Target, arsenate reductase: MSQVTIYHNPRCSKSRQTLELLQKNNIEPEIVEYLKTPPNAAELQDILAKLNLSAEQLMRKKETVYKELGLAGINDEDELITAMINNPKLIERPIVISGDKAAIGRPPEAVLDILS

Starting binder, a 78-residue minibinder: HKHKKLSKKELRRRKRKLRRLIRKLEALMQGKYEEYDEAADAMMNRIYDDKNLTEEQLDAMEAKLYYMMGEVRKMKAQ

Computed backbone of the complex, before any changes:
């Protein structure tokens, strides 16, 4: 079984439920609390590639900072990535990575599809 | 004393109990009850953010969690 990583927010119910689901499946993932230790640009680009999502698609648009920074008007992928790195609350969660694959645990069961 | 201040030790104990209840509710929900997930998030954020939760507020949060668990159990039994 591949090394599994979860980008985790313990304040988020979907993130907690996804972690519990992984553990129920005998997986103890590496836990990255991305609000404390944000990904760098290369890591976030890799996550986006594995998710097959643009930066805009990964963003939590209901966050106050999304509006404050005017992100709806920005089309530059690198600028949006920089915004998420500097404001990690913008990153949708949880993100589970297993090898070459990634999934967002919304619903939590979606992550089962990327496990071998 | 109608409203005693909780010690830091007692506040931590009460918050730990609330986190355990939230996780019990989540295990019961199995990801199927979105509105209760949102309520659990709001409570978890309060537990992390509010250093001045009163005993009355903690009791209310606990009561709400038990209420929601009862509702989820009823829905699962149908």
């Amino acid at each position: 079984m591949s090394q599994v990583t979860i980008y985790h927010n313990p304040r988020c119910s979907k993130s907690r439920q996804t972690l519990e689901l992984l553990q129920k499946n005998n997986i103890e993932p590496e836990i990255v609390e991305y609000l404390k230790t944000p990904p760098n640009a290369a890591e976030l680009q890799d996550i986006l590639a594995k998710l097959n999502l643009s930066a805009e698609q990964l963003m939590r648009k209901k966050e106050t900072v999304y509006k404050e920074l005017g992100l709806a008007g920005i089309n530059d992928e690198d600028e949006l990535i920089t915004a998420m790195i500097n404001n990690p609350k913008l990153i949708e969660r949880p993100i589970v990575i297993s090898g070459d694959k990634a999934a967002i645990g919304r619903p939590p069961e979606a992550v089962l599809d990327i496990l071998s | 004393h109608k409203h005693k201040k909780l010690s830091k030790k007692e506040l931590r104990r009460r918050k730990r109990k609330l986190r355990r209840l939230i996780r019990k509710l989540e295990a019961l929900m199995q990801g199927k009850y979105e509105e209760y997930d949102e309520a659990a998030d709001a409570m978890m954020n309060r537990i992390y953010d509010d250093k001045n939760l009163t005993e009355e507020q903690l009791d209310a949060m606990e009561a709400k969690l038990y209420y929601m668990m009862g509702e989820v159990r009823k829905m699962k039994a149908q």

The target site comprises loop residues Pro10, Arg11, Cys12 and Pro107 and helical residues Ser13, Lys14, Arg16, Gln17, Glu20, Pro108 and Glu109. The binder meets it with its first two helices and the loop between them. Every structure and effect here is predicted, and none rests on a binding measurement. Substitutions always refer to the binder, and each variant is built on and compared with the current lead, initially the starting binder.

The first variant is p.Asp37His, in helix 2. Asp37 rests against target Ser13, hydrogen-bonds to Ser13 and Gln17, and forms a salt bridge with Lys14. Owing to this substitution, the complex is predicted to weaken. No reliable binding pose emerges, probably because a bulkier, mostly neutral ring cannot replace a carboxylate beside a lysine.

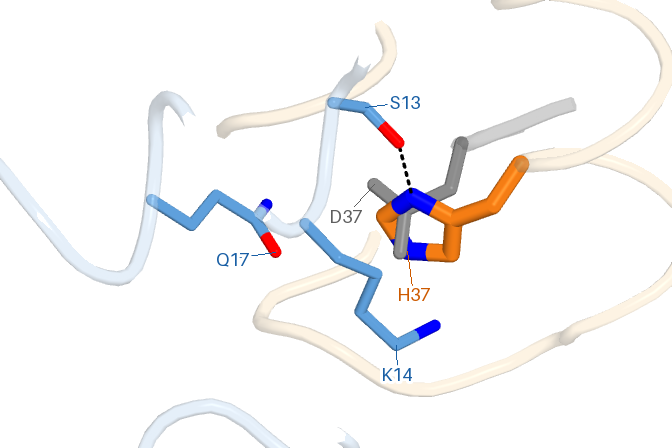
p.Asp37His near target Ser13, Lys14 and Gln17, with the old side chain gray, the new one orange and target residues blue. Here and below, any dashes link polar atoms that lie close in one sampled model; some don't hold up in repeat predictions, and the text doesn't count them.

Further along helix 2, p.Asp49Glu lengthens a side chain that forms a salt bridge with target Arg11. Its effect on binding is a probable impairment. The binder's placement becomes uncertain although the charge is kept, which suggests that the reach of the acid matters too.

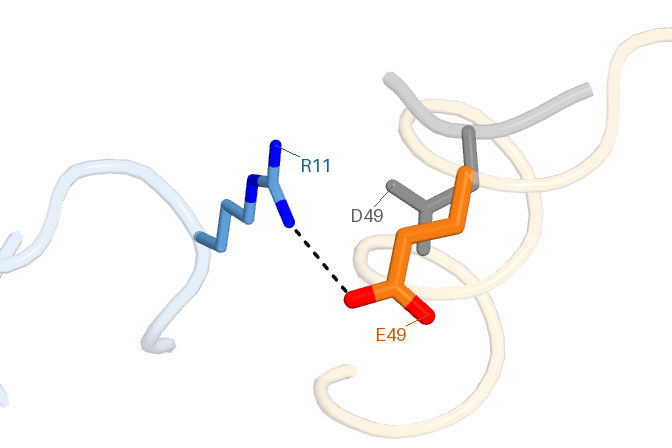
p.Asp49Glu beside target Arg11.

With p.Asp37Gln, an amide replaces the acid that engages target Ser13, Lys14 and Gln17. For this binder, the substitution is expected to hinder binding. The variant has no dependable pose. Glutamine can hydrogen-bond but is longer and uncharged, so this result and that of histidine both point to a need for a short acid.

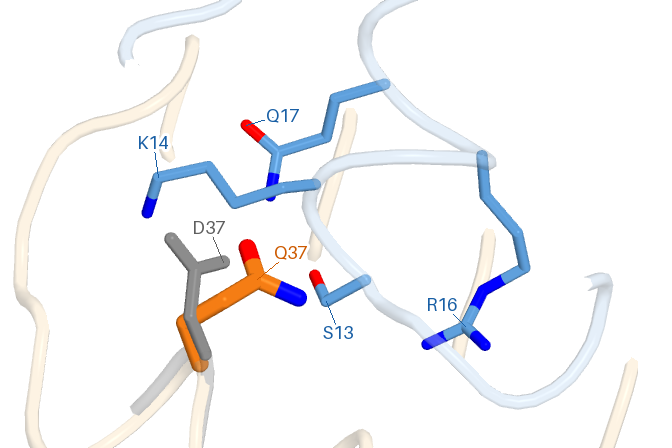
p.Asp37Gln overlaid on the current lead's pose, with target Ser13, Lys14, Arg16 and Gln17.

The next variant pairs p.Ile22Val with p.Arg23Lys in helix 1. Ile22 only grazes target Arg16, and Arg23 has no lasting target contact. Owing to the pair, the modelled complex strengthens, and the variant becomes the current lead. Val22 still grazes Arg16, while Lys23 forms a salt bridge with target Glu20. Elsewhere, binder Glu34 gains packing against target Lys14, and binder Tyr48 against target Pro10. Binder Met44 and Asn45 stop packing on target Arg11, but Asn45 now hydrogen-bonds to it. The new salt bridge is a plausible contributor, though neither substitution is tested alone.

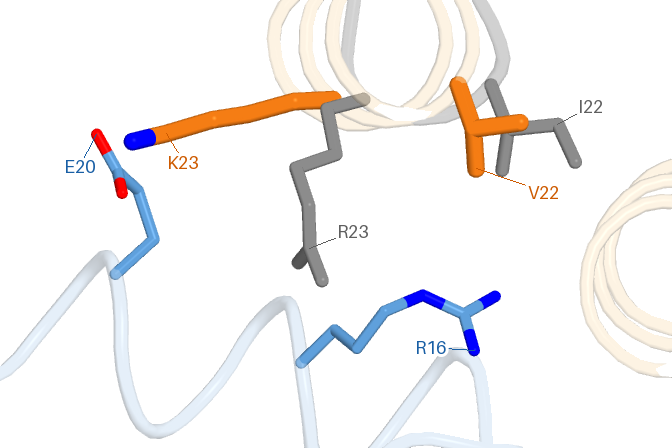
p.Arg23Lys and p.Ile22Val with target Arg16 and Glu20.

Another variant combines p.Met44Val in helix 2 with p.Lys74Arg in helix 3. Met44 lies against target Arg16, while Lys74 makes no consistent contact. The predicted result on the target is an improvement, and both are carried forward. Val44 keeps the Arg16 packing, and Arg74 stays off the interface. A compact, less flexible side chain may suit position 44, but the contacts do not show which substitution helps.

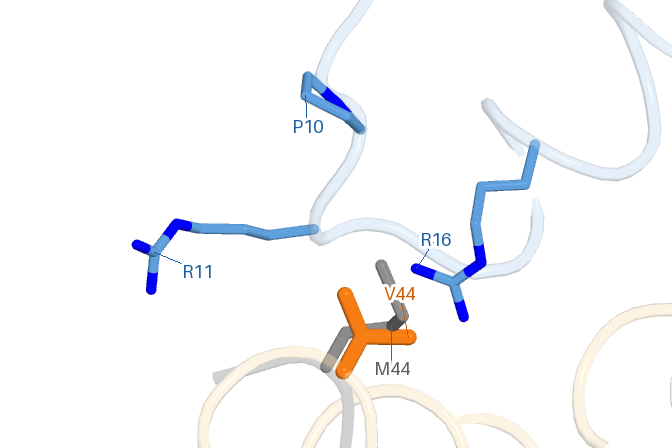
p.Met44Val with target Pro10, Arg11 and Arg16.

p.Lys23Asp, p.Glu26Gln and p.Asp41Gly are introduced together. Lys23 pairs with target Glu20. Glu26, in helix 1, hydrogen-bonds to target Ser13, packs against Ser13, Arg16 and Gln17, and forms a salt bridge with Arg16. Asp41, in helix 2, packs on target Cys12, hydrogen-bonds to the Ser13 backbone and also pairs with Arg16. For this binder, the combination is predicted to hinder binding severely. No clear pose remains. Removing the acids around Arg16 and placing one near Glu20 could each do harm, as could glycine within a helix.

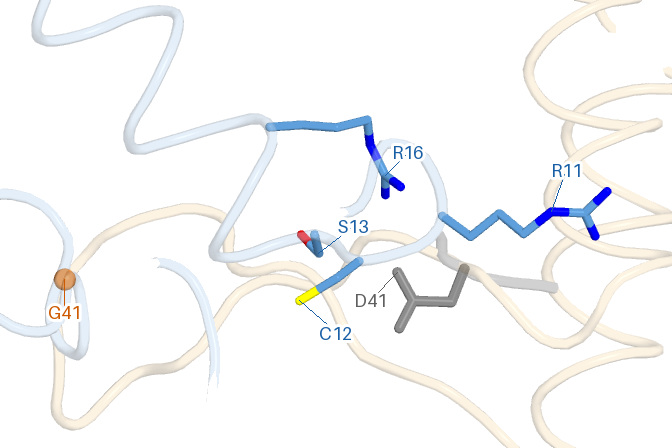
p.Asp41Gly overlaid on the current lead's pose, with target Arg11, Cys12, Ser13 and Arg16.

On its own, p.Glu26Asn shortens and neutralizes the side chain that touches target Ser13, Arg16 and Gln17. Owing to this substitution, the computed complex weakens sharply. The binder cannot be placed with confidence, likely because asparagine lacks both the charge to pair with Arg16 and the reach of glutamate.

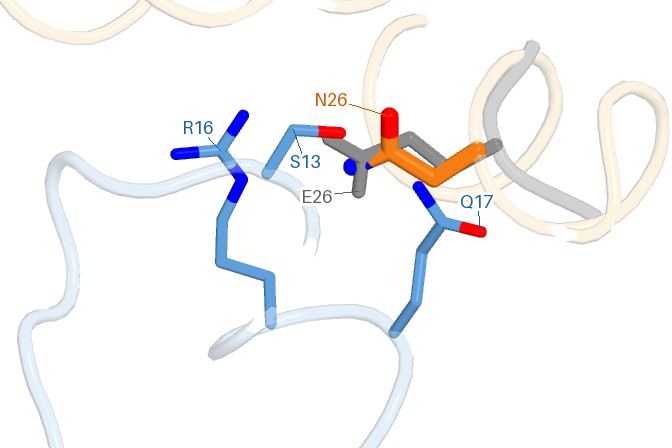
p.Glu26Asn overlaid on the current lead's pose, with target Ser13, Arg16 and Gln17.

The following variant carries p.Gln30Asn and p.Asn52Asp in loops and p.Met75Lys in helix 3. Gln30 brushes target Gln17 and Glu109, and the other two make no persistent contact. Their joint effect on binding is a probable improvement, and all three enter the current lead. Asn30 brushes only Gln17, while Asp52 and Lys75 remain unengaged, so the contacts leave the gain unexplained.

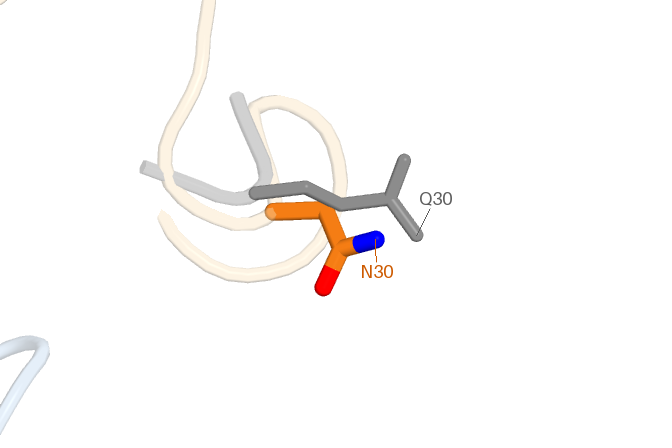
p.Gln30Asn, with no target residue close enough to be drawn.

p.Lys23Leu, p.Glu26Gln and p.Tyr48His alter the partners of target Glu20, Arg16 and Arg11, respectively, the last being a helix 2 ring that packs on the arginine. For this binder, the set is expected to hinder binding greatly. The model finds no convincing pose. Losing the charges at 23 and 26 is a likely cause, although the smaller ring at 48 may add to it.

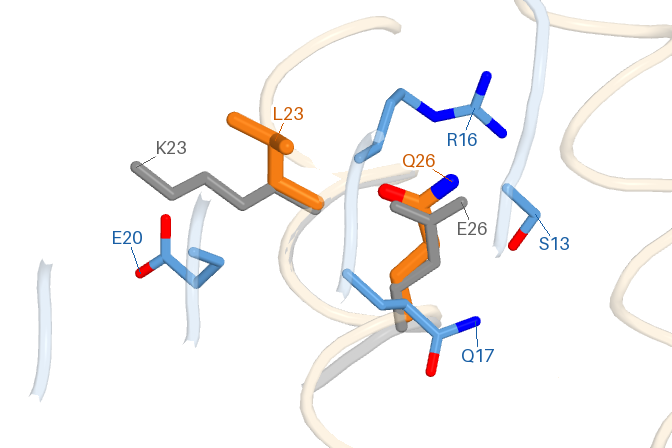
p.Glu26Gln and p.Lys23Leu overlaid on the current lead's pose, with target Ser13, Arg16, Gln17 and Glu20.

Within helix 2, p.Ala40Glu, p.Val44Met and p.Tyr48Met come together. Ala40 lightly touches target Ser13 and Arg16, Val44 packs on Arg16, and Tyr48 packs on Arg11. Owing to these substitutions, the complex is predicted to weaken substantially. Glu40 gains a salt bridge with Arg16, and both methionines retain their packing partners. However, binder Lys23 loses target Glu20, binder Glu26 loses its hydrogen bond to target Ser13 and sits near the like-charged Glu20, and binder Asp37 stops packing on Ser13. The added bulk may shift the binder, costing more than the new salt bridge supplies.

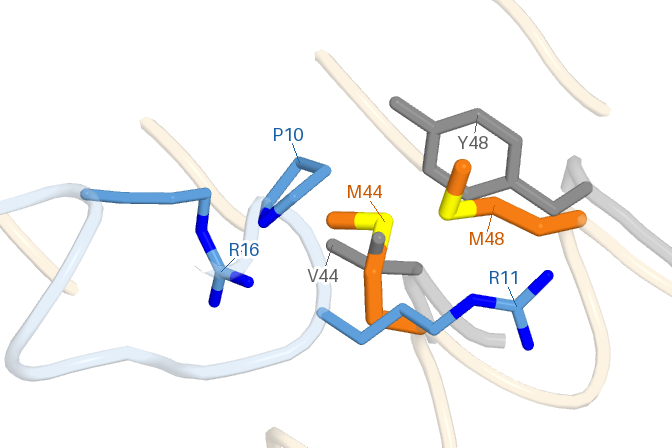
p.Val44Met and p.Tyr48Met with target Pro10, Arg11 and Arg16.

p.Glu26His puts a ring in place of the acid that hydrogen-bonds to target Ser13, packs on Arg16 and Gln17, and pairs with Arg16. The probable effect on binding is a large impairment. The pose is unresolved, as with asparagine, suggesting that polarity without negative charge is insufficient here.

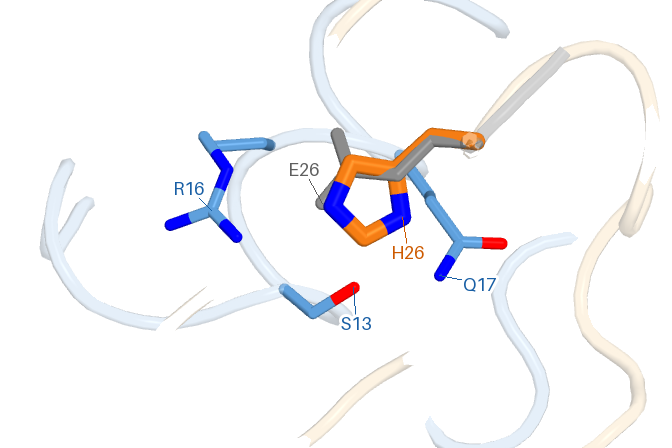
p.Glu26His overlaid on the current lead's pose, with target Ser13, Arg16 and Gln17.

In helix 3, p.Tyr66Arg replaces a residue with no regular target contact. For this binder, the substitution is predicted to help binding, and it joins the current lead. Arg66 makes no lasting contact either, so any benefit is presumably indirect, perhaps through the binder's own fold.

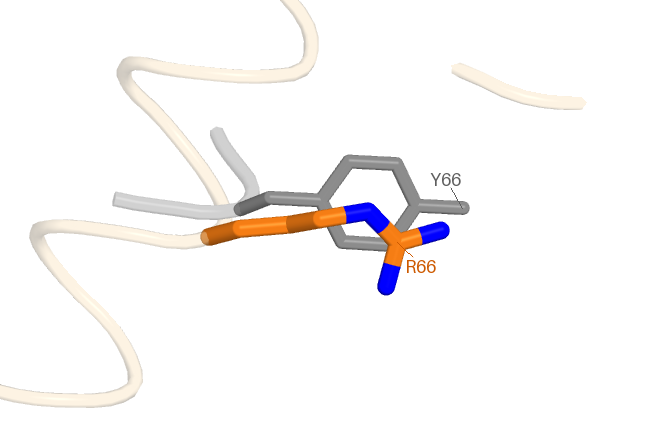
p.Tyr66Arg, with no target residue near enough to be drawn.

At the end of helix 1, p.Met29Lys adds charge where methionine just grazes target Gln17. Owing to this substitution, the modelled complex weakens markedly. Lys29 grazes Gln17 too, but the binder loses the Lys23 salt bridge to target Glu20, the Glu26 hydrogen bond to target Ser13 and the Gly31 backbone hydrogen bond to target Gln17. Methionine may help hold this part of the binder in position.

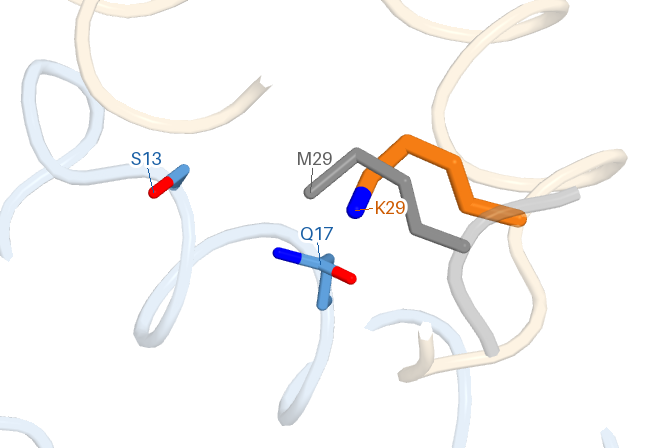
p.Met29Lys with target Ser13 and Gln17.

p.Glu26Gln, p.Asp37Ser and p.Tyr48Met together replace the acids paired with target Arg16 and Lys14 and the ring against Arg11. The expected result on the target is a severe impairment. No trustworthy pose is found. This fits the losses from single substitutions at 26 and 37, and leaves the part played by Met48 unknown.

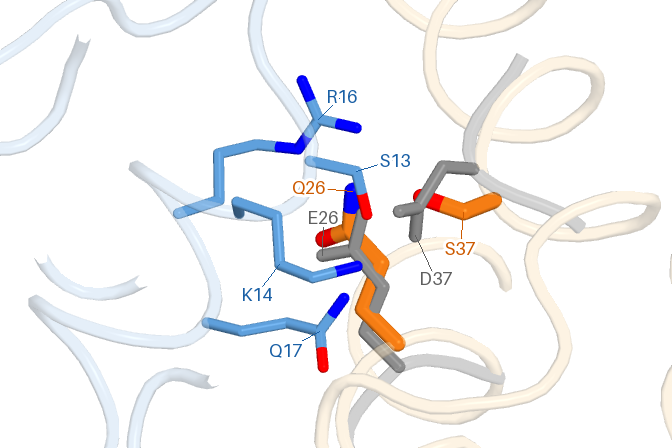
p.Asp37Ser and p.Glu26Gln overlaid on the current lead's pose, with target Ser13, Lys14, Arg16 and Gln17.

p.Glu26Tyr and p.Asp49Asn neutralize the acids that pair with target Arg16 and Arg11. For this binder, the two are computed to hinder binding considerably. The binder has no well-defined placement, plausibly because neither new side chain can balance an arginine's charge.

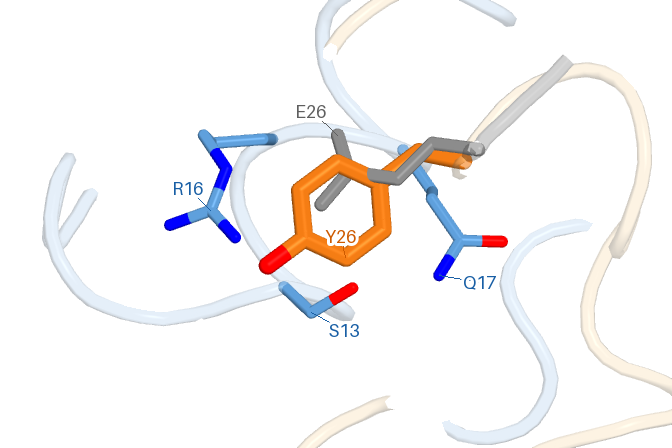
p.Glu26Tyr overlaid on the current lead's pose, with target Ser13, Arg16 and Gln17.

p.Asp49Arg reverses the charge of the residue paired with target Arg11. Owing to this substitution, the complex is predicted to weaken greatly. Arg49 lies close to Arg11, so repulsion probably replaces attraction.

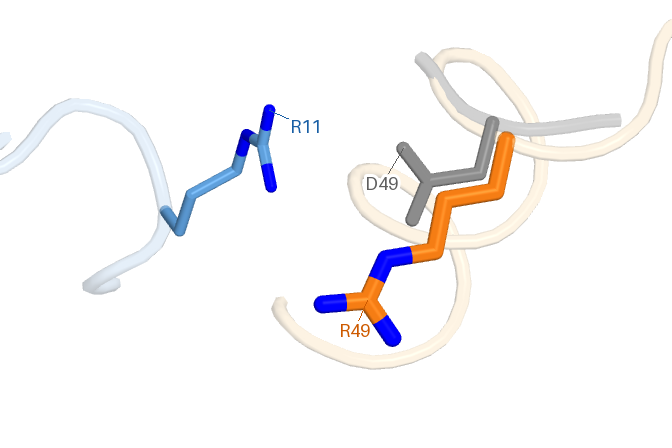
p.Asp49Arg beside target Arg11.

In the loop after helix 1, p.Gly31Tyr adds a large side chain to a residue whose backbone hydrogen-bonds to target Gln17. Its effect on binding is a probable impairment. Tyr31 packs against target Gln17, Leu21 and Pro108, but the hydrogen bond is gone. The loop may need glycine's conformational freedom more than it needs extra packing.

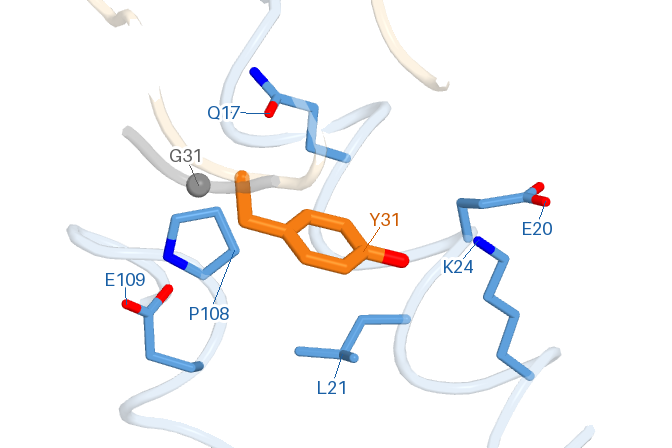
p.Gly31Tyr with target Gln17, Glu20, Leu21, Lys24, Pro108 and Glu109.

p.Asn45Tyr and p.Asp49Met replace the helix 2 residues that give target Arg11 a hydrogen bond and a salt bridge. For this binder, the pair is expected to hinder binding strongly. No credible pose results, likely because larger, more hydrophobic side chains deprive Arg11 of well-placed polar partners.

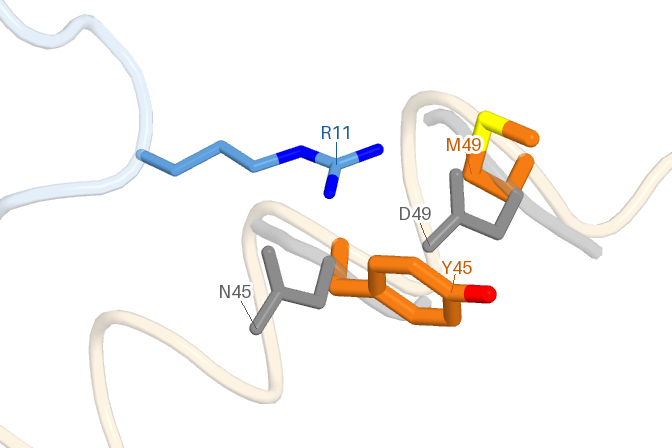
p.Asn45Tyr and p.Asp49Met beside target Arg11.

The best design overall carries p.Ile22Val, p.Arg23Lys, p.Gln30Asn, p.Met44Val, p.Asn52Asp, p.Tyr66Arg, p.Lys74Arg and p.Met75Lys. It is predicted to bind far better than the starting binder, with a confidently modelled interface.

Final binder: HKHKKLSKKELRRRKRKLRRLVKKLEALMNGKYEEYDEAADAMVNRIYDDKDLTEEQLDAMEAKLRYMMGEVRRKKAQ

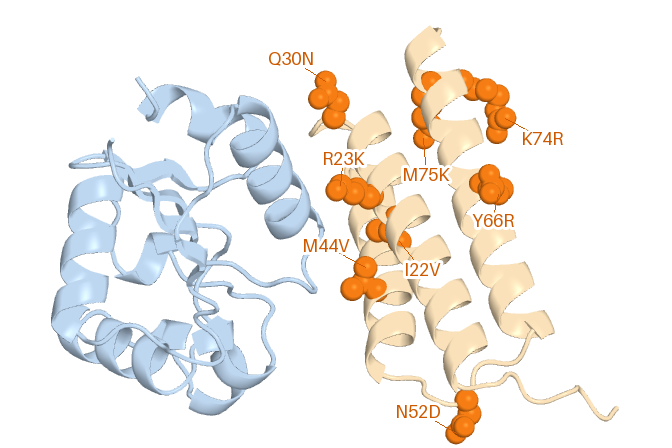
The final complex, with the target pale blue, the binder pale orange and side chains that differ from the start as orange spheres.

The predictions favor a binder that presents well-placed acids to this target's basic residues. The clearest preferences are Glu26 against target Arg16 and Ser13, Asp37 against target Lys14, Ser13 and Gln17, and Asp49 against target Arg11, where even glutamate falls short. Binder Glu34 and Asp41 add salt bridges to target Lys14 and Arg16, though neither is varied alone.

Around these, the favored design has Lys23 opposite target Glu20, a compact Val44 on target Arg16, and a polar Asn45 and aromatic Tyr48 at target Arg11, all judged only in combinations. It also keeps Met29 and Gly31 near target Gln17. The predictions argue against neutralizing or reversing the key acids, placing lysine at 29, and adding bulk that buys new contacts at the expense of existing hydrogen bonds. They also leave room for gains away from the interface, as with Arg66.